Student: This site on an ATP-binding protein from Streptomyces yangpuensis sets leucines and a tryptophan among arginines and acidic side chains. How can a minibinder cover the greasy parts while satisfying the charges?

The target is: MPVSRQQRFPQARASVRAARQFAGDALAEWGVSERRDDIRLCVSELAANAVLHGVPEGREFCVRLSLDEGVLWIEVRDSGPGRPVAERVGPEAQRGRGLWLVTTLADEFHIRGEGVGKSARAGFKTLSG

The starting binder is: MKELVEFFLKMHDEFSDLFGDGKATKEEIKEIFDKYEELAKEELPDNELAKKNIKYLKDAYLQ

Co-folded model of the target and the binder:
Amino acid sequence: MPVSRQQRFPQARASVRAARQFAGDALAEWGVSERRDDIRLCVSELAANAVLHGVPEGREFCVRLSLDEGVLWIEVRDSGPGRPVAERVGPEAQRGRGLWLVTTLADEFHIRGEGVGKSARAGFKTLSG
Amino acid sequence: MKELVEFFLKMHDEFSDLFGDGKATKEEIKEIFDKYEELAKEELPDNELAKKNIKYLKDAYLQ
Repeated sequence: MPVSRQQRFPQARASVRAARQFAGDALAEWGVSERRDDIRLCVSELAANAVLHGVPEGREFCVRLSLDEGVLWIEVRDSGPGRPVAERVGPEAQRGRGLWLVTTLADEFHIRGEGVGKSARAGFKTLSG
Repeated sequence: MKELVEFFLKMHDEFSDLFGDGKATKEEIKEIFDKYEELAKEELPDNELAKKNIKYLKDAYLQ
């Protein structure tokens, strides 16, 4: 049975801790202990990317975690100016974007343009589903 | 990879502590990056991924 939680955060540097805590709470609620540190780190990296490359203070980014059929998904969506272009991030395509840890740790990773913002999605296979 | 994950979680926690005080200056941010650049030489020797990620974060936080 799929479950999800999402929360919006201001694009402020303190929000990285808030996003990491939000992820830890969701994982604890769902009983996901496998890959917990990998997932918490990737949330921190994605949140930092949103904060550091986002628009001026006063805008938000959204973090969504979902667990579906044993796969834990992180989605981070910002509202900053960006290309409205769907893009699959592979090892070569991620050059210059940062997020090397996410690409290395996640089983799947995608970055897409959405109107005036961007979204990043990372998937982690778990045994506890 | 476990050492890499633990290293960066510690670094993010330290930044969280700094920003939680609301007093982060560029000098304080640089001090954290200098510290973790040195720690990486000991804890993650010759790890190009760690080196790249630290440099990326340093450049972004200090711009």

Tutor: Its first helix runs along the target's arginines and L41, while its third meets the target's W100 and L101. All structures and binding outcomes here are computed, not measured. Each trial is compared with the working design, the best so far.

Student: Claim: the L4A, Y56W variant is predicted to bind about as well as the start. True or false?

Tutor: False; predicted binding is weaker. Alanine loses binder L4's contact with target L101. Tryptophan keeps a hydrogen bond to target H53 and adds backbone bonds, but gives up the bond to target N49 and contact with W100. Either swap could be responsible.

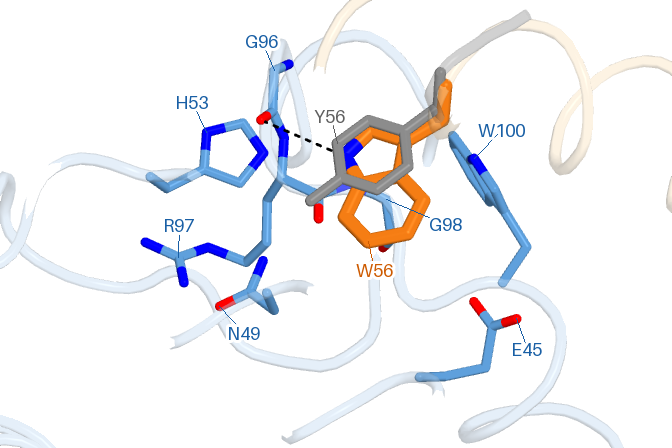
Y56W beside target N49, H53 and W100, with the old side chain gray, the new orange and target residues blue. Dashes in these pictures mark polar contacts in a single prediction; the discussion ignores those that don't recur across predictions.

Student: What verdict would you give V5T with G20A?

Tutor: Favourable; predicted binding rises, and both carry forward. Threonine still lies against target D37 and L41, and trades contact with L105 for a hydrogen bond to D38. Its hydroxyl plausibly suits this acidic border. Binder position 20 makes no lasting contact, though alanine may steady the helix.

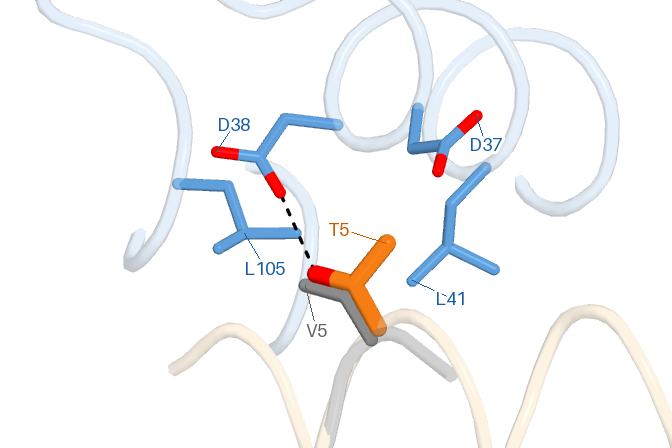
V5T with target D37, D38, L41 and L105.

Student: Does L49Y with Y56V favour or disfavour binding?

Tutor: The pair disfavours it in the model. Binder L49 spans target W100, L101 and T104, whereas tyrosine meets only W100. Valine has no hydroxyl and loses binder Y56's hydrogen bonds to target N49, H53 and the R97 backbone.

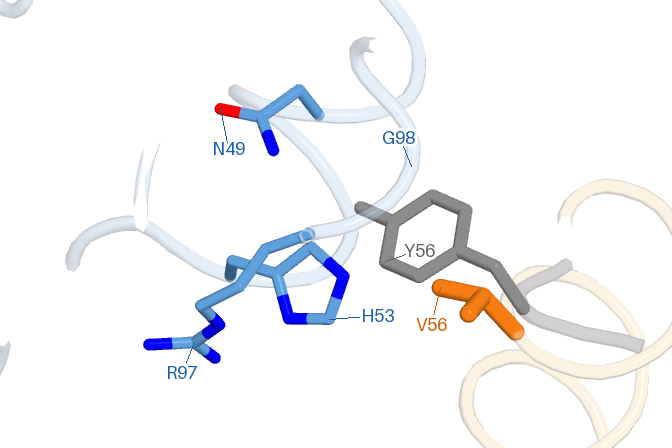
Y56V with target N49, H53, R97 and G98.

Student: True or false: K52R with L57Q leaves predicted binding about level?

Tutor: False; it falls. Glutamine gains a hydrogen bond to target E45, but arginine leaves target W100, where the lysine rested. Binder L49 also slips off target L101 and T104, so lost packing may outweigh the gains.

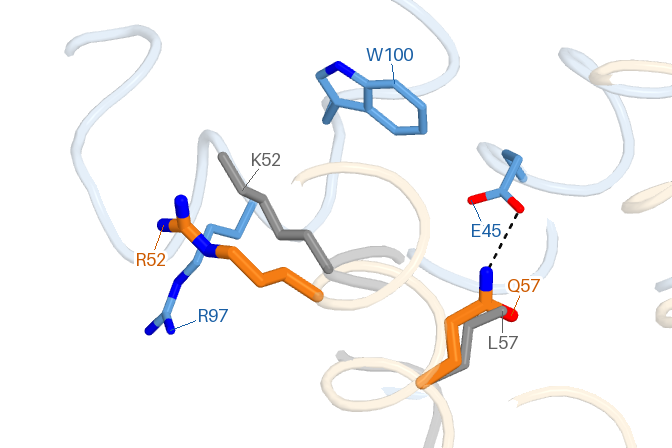
K52R and L57Q with target E45, R97 and W100.

Student: Your verdict on S16D with Y61F?

Tutor: Unfavourable; modelled binding goes down. Aspartate forms salt bridges with target R13 and R20, replacing serine's hydrogen bond to R20. Phenylalanine still touches target R13 and L52, but a backbone hydrogen bond to R13 disappears. Attractive charge pairs evidently don't guarantee a better prediction.

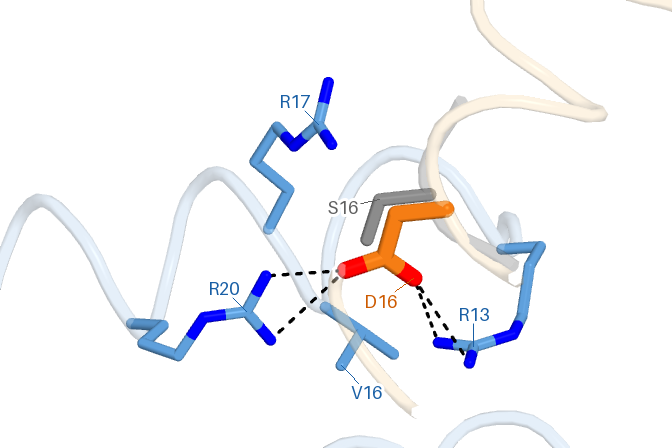
S16D with target R13, R17 and R20.

Student: Comment on whether F8M with L9F favours binding.

Tutor: It strongly disfavours predicted binding. Binder F8 bridges target L41 and L101; methionine touches only L41. The bulkier ring at 9 leaves target D37 for R20 and S44, while binder T5 and S16 lose hydrogen bonds. Both swaps are hydrophobic, so shape probably matters.

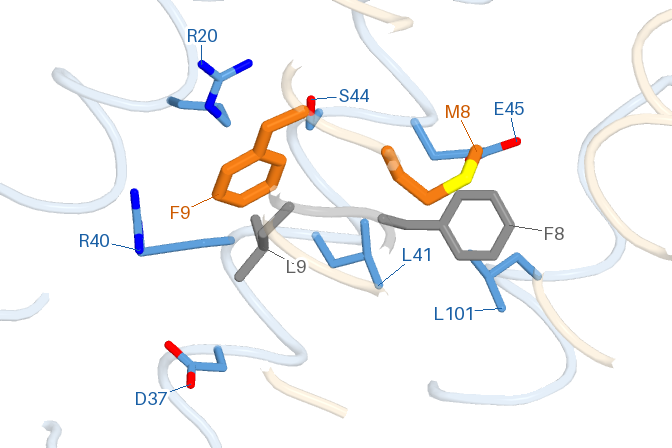
F8M and L9F with target R20, D37, L41 and L101.

Student: Claim: L4F with F8P matches the working design's predicted binding. True?

Tutor: False; it is far worse. Phenylalanine at 4 shifts from target L101 to T104 and L105. Proline still touches target L41 and L101, but it is small and lacks the backbone NH a helix needs, a likely cost.

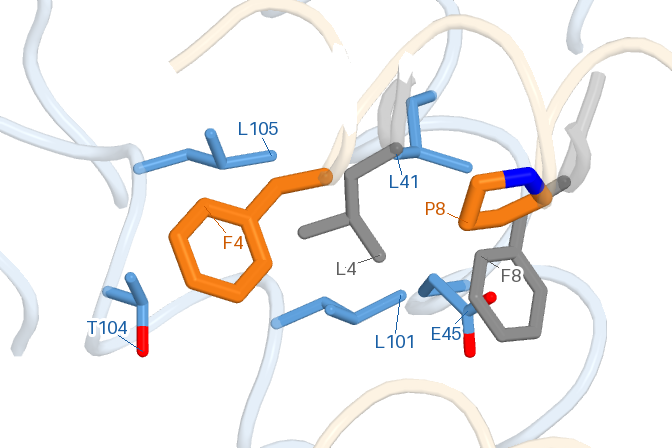
L4F and F8P with target L41, L101, T104 and L105.

Student: How would you judge D13E with D21N?

Tutor: Favourably; predicted binding improves, and both join the working design. Binder D13 pairs with target R20 alone, whereas the longer glutamate reaches R17 too. That reach is a plausible explanation, although binder position 21, with no persistent contact, changes alongside it.

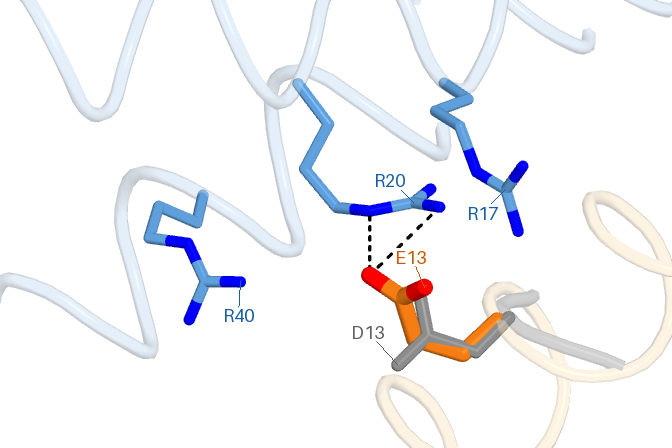
D13E with target R17, R20 and R40.

Student: Does Y36W with N53H help or hinder?

Tutor: It hinders binding in the prediction. Histidine keeps asparagine's hydrogen bond to target E45 and adds contacts with G98 and W100. However, binder L49 loses target L101, and binder Y56 its bond to target N49. Binder position 36 stays off the interface, so any effect there is presumably indirect.

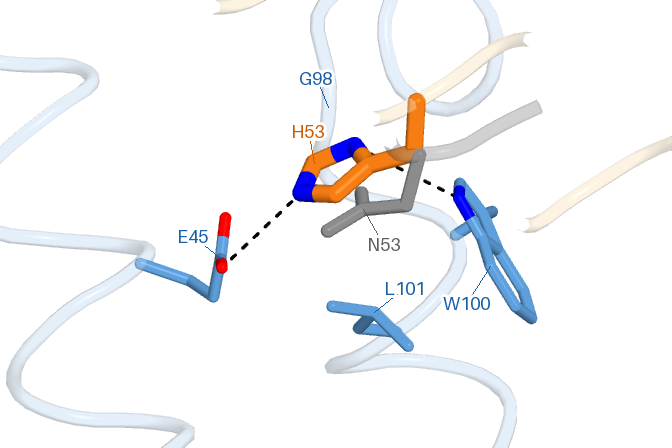
N53H with target E45, G98, W100 and L101.

Student: True or false: F8I with L9E makes little predicted difference?

Tutor: False; it fares far worse, and the model finds no reliable placement for the binder. Both original residues cover target L41. Shrinking one and putting a charge on the other, near target D37, could spoil that patch, but no trustworthy new contacts confirm it.

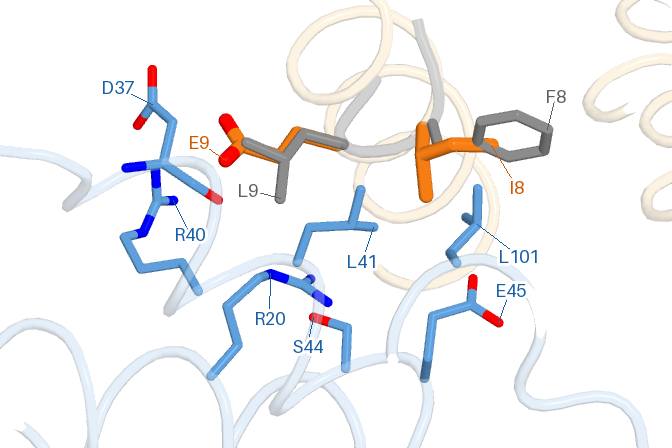
F8I and L9E, laid onto the earlier design's pose, with target D37, L41 and L101.

Student: What is the verdict on H12E with Y61E?

Tutor: Unfavourable; expected binding drops. Binder H12 hydrogen-bonds to target E45, whereas glutamate bonds to S44 and puts like charges close together. Binder N53 loses its bond to E45 as well. Repulsion may outweigh binder E61's new salt bridge to target R13.

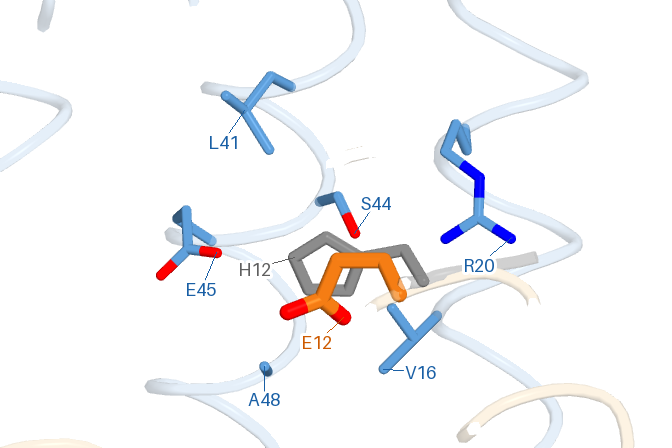
H12E with target S44 and E45.

Student: Comment on whether E6D with N53H favours or disfavours binding.

Tutor: It does neither in the prediction, so the working design stays. Histidine again keeps the bond to target E45 and adds packing on G98 and W100. Aspartate brings previously uninvolved binder position 6 close to target D37's negative charge. The effects might cancel, or both be small.

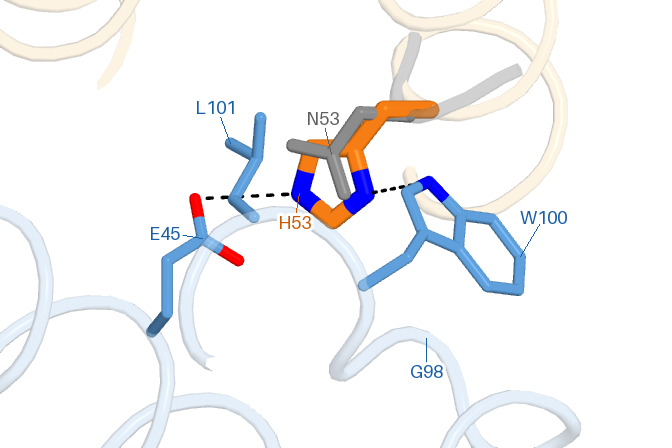
N53H with target E45, G98, W100 and L101.

Student: Claim: the T5F, F19Y variant and the working design have similar predicted binding. True?

Tutor: False; the variant is much weaker. Phenylalanine sets a nonpolar ring against target D38, losing threonine's hydrogen bond and its contact with D37. Tyrosine keeps the packing on target R13 and adds a hydrogen bond, so binder position 5 is the likelier culprit.

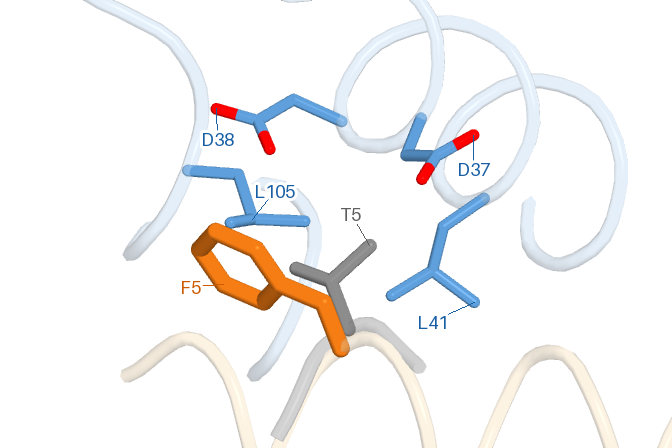
T5F with target D37, D38 and L41.

Student: Your verdict on S16R with D17E?

Tutor: Very unfavourable; predicted binding drops sharply, with no dependable docked arrangement. Binder S16 bonds to target R20, and binder D17 pairs with target R17. Glutamate preserves the charge, but a new arginine among those arginines could cause crowding and repulsion.

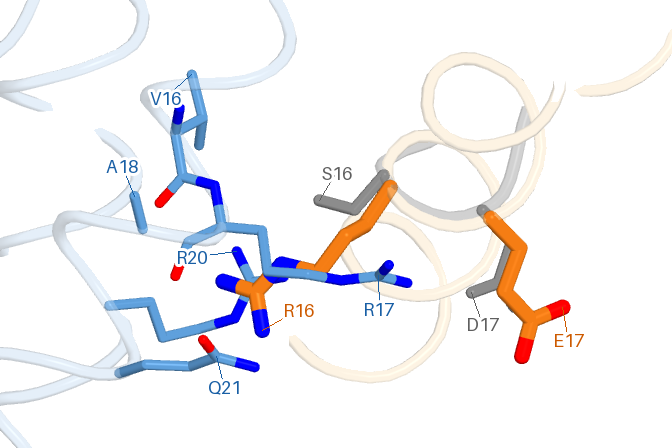
S16R and D17E, laid onto the earlier design's pose, with target R17 and R20.

Student: Does F15L with N53H favour or disfavour binding?

Tutor: It favours predicted binding, and both are kept. Histidine again bonds to target E45 and extends asparagine's packing from L101 to G98 and W100. Binder E13 gains a backbone hydrogen bond to target R17, though binder Y56 loses its bond to target N49. Binder position 15 has no stable contact. With N53H appearing in worse, level and better variants, its partner seems to matter, in ways the contacts don't fully explain.

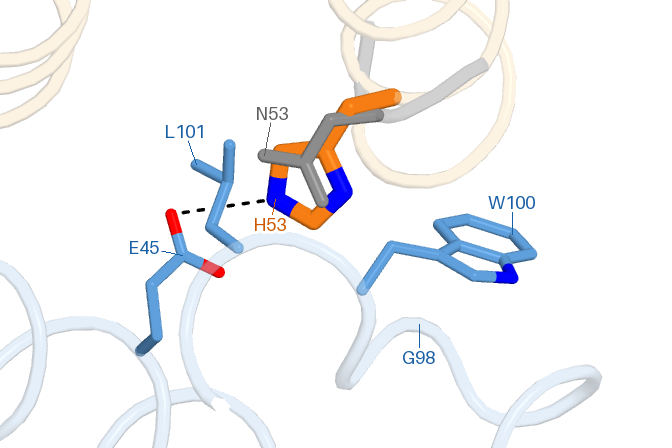
N53H with target E45, G98, W100 and L101.

Student: True or false: F8I with E13D holds predicted binding steady?

Tutor: False; it declines. Isoleucine touches target L41 but misses L101, which binder L4 also loses. Aspartate retains target R20 but loses R17. Both replacements seem to lack reach.

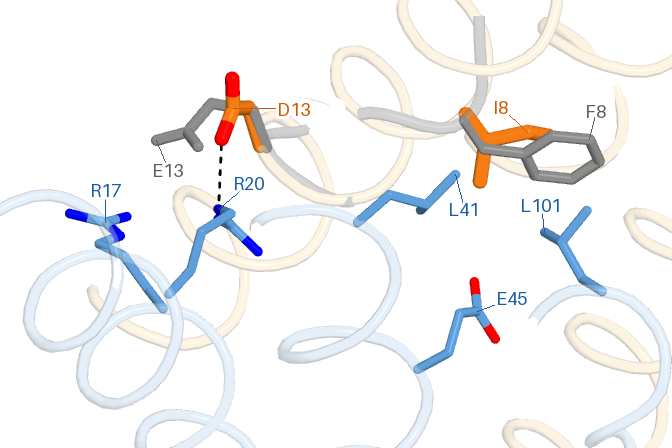
F8I and E13D with target R17, R20, L41 and L101.

Student: What verdict would you give I29Y with L49Q?

Tutor: Unfavourable; computed binding goes down. Binder position 29 only grazes target R13 either way. Polar glutamine keeps target W100 but loses L101 and T104, as tyrosine did there. Binder E13 also exchanges target R17 and R20 for R40.

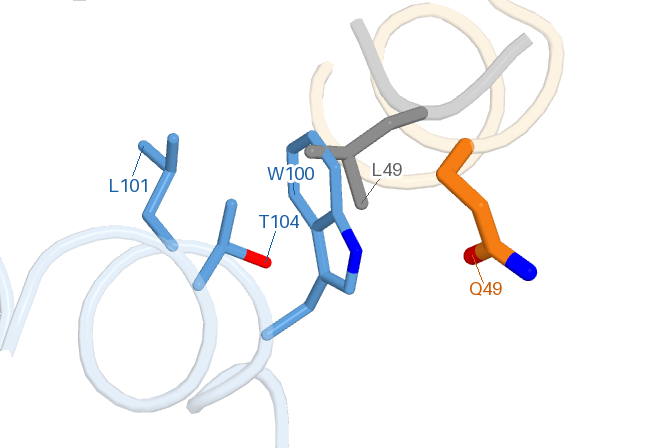
L49Q with target W100, L101 and T104.

Student: Which design comes out best overall?

Tutor: The one combining V5T, D13E, F15L, G20A, D21N and N53H. It is predicted to bind far better than the start, with a confidently modelled interface.

Its sequence is: MKELTEFFLKMHEELSDLFANGKATKEEIKEIFDKYEELAKEELPDNELAKKHIKYLKDAYLQ

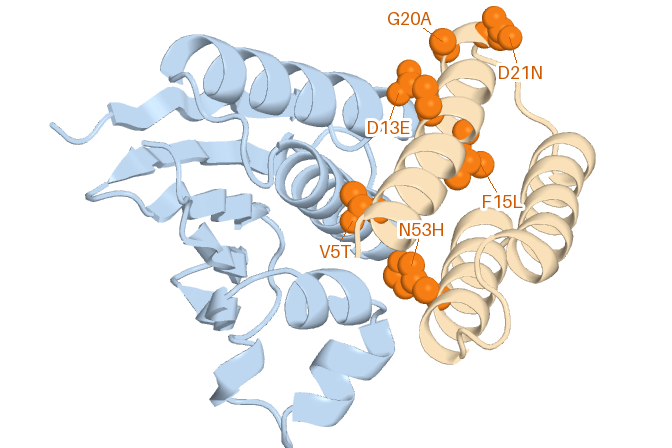
The final complex, target pale blue and binder pale orange, with side chains that differ from the start as orange spheres.

Student: So what does this target want from a binder?

Tutor: Swaps came in pairs, so individual preferences are inferences. The predictions favour a closely fitted hydrophobic centre: binder L4, F8 and L9 over target L41 and L101, with binder L49 and K52 against target W100.

Around it, they favour matched polar groups. Binder T5 bonds to target D38, binder H12 and H53 to target E45, and binder Y56 to target H53 and the R97 backbone. Binder E13, S16 and D17 serve target R17 and R20, while rings at binder positions 19 and 61 rest on target R13.

On the binder, the predictions argue against replacing F8 or L49, bulky rings at 5 or 9, acids at 9 or 12, and arginine at 16, facing the target's own arginines.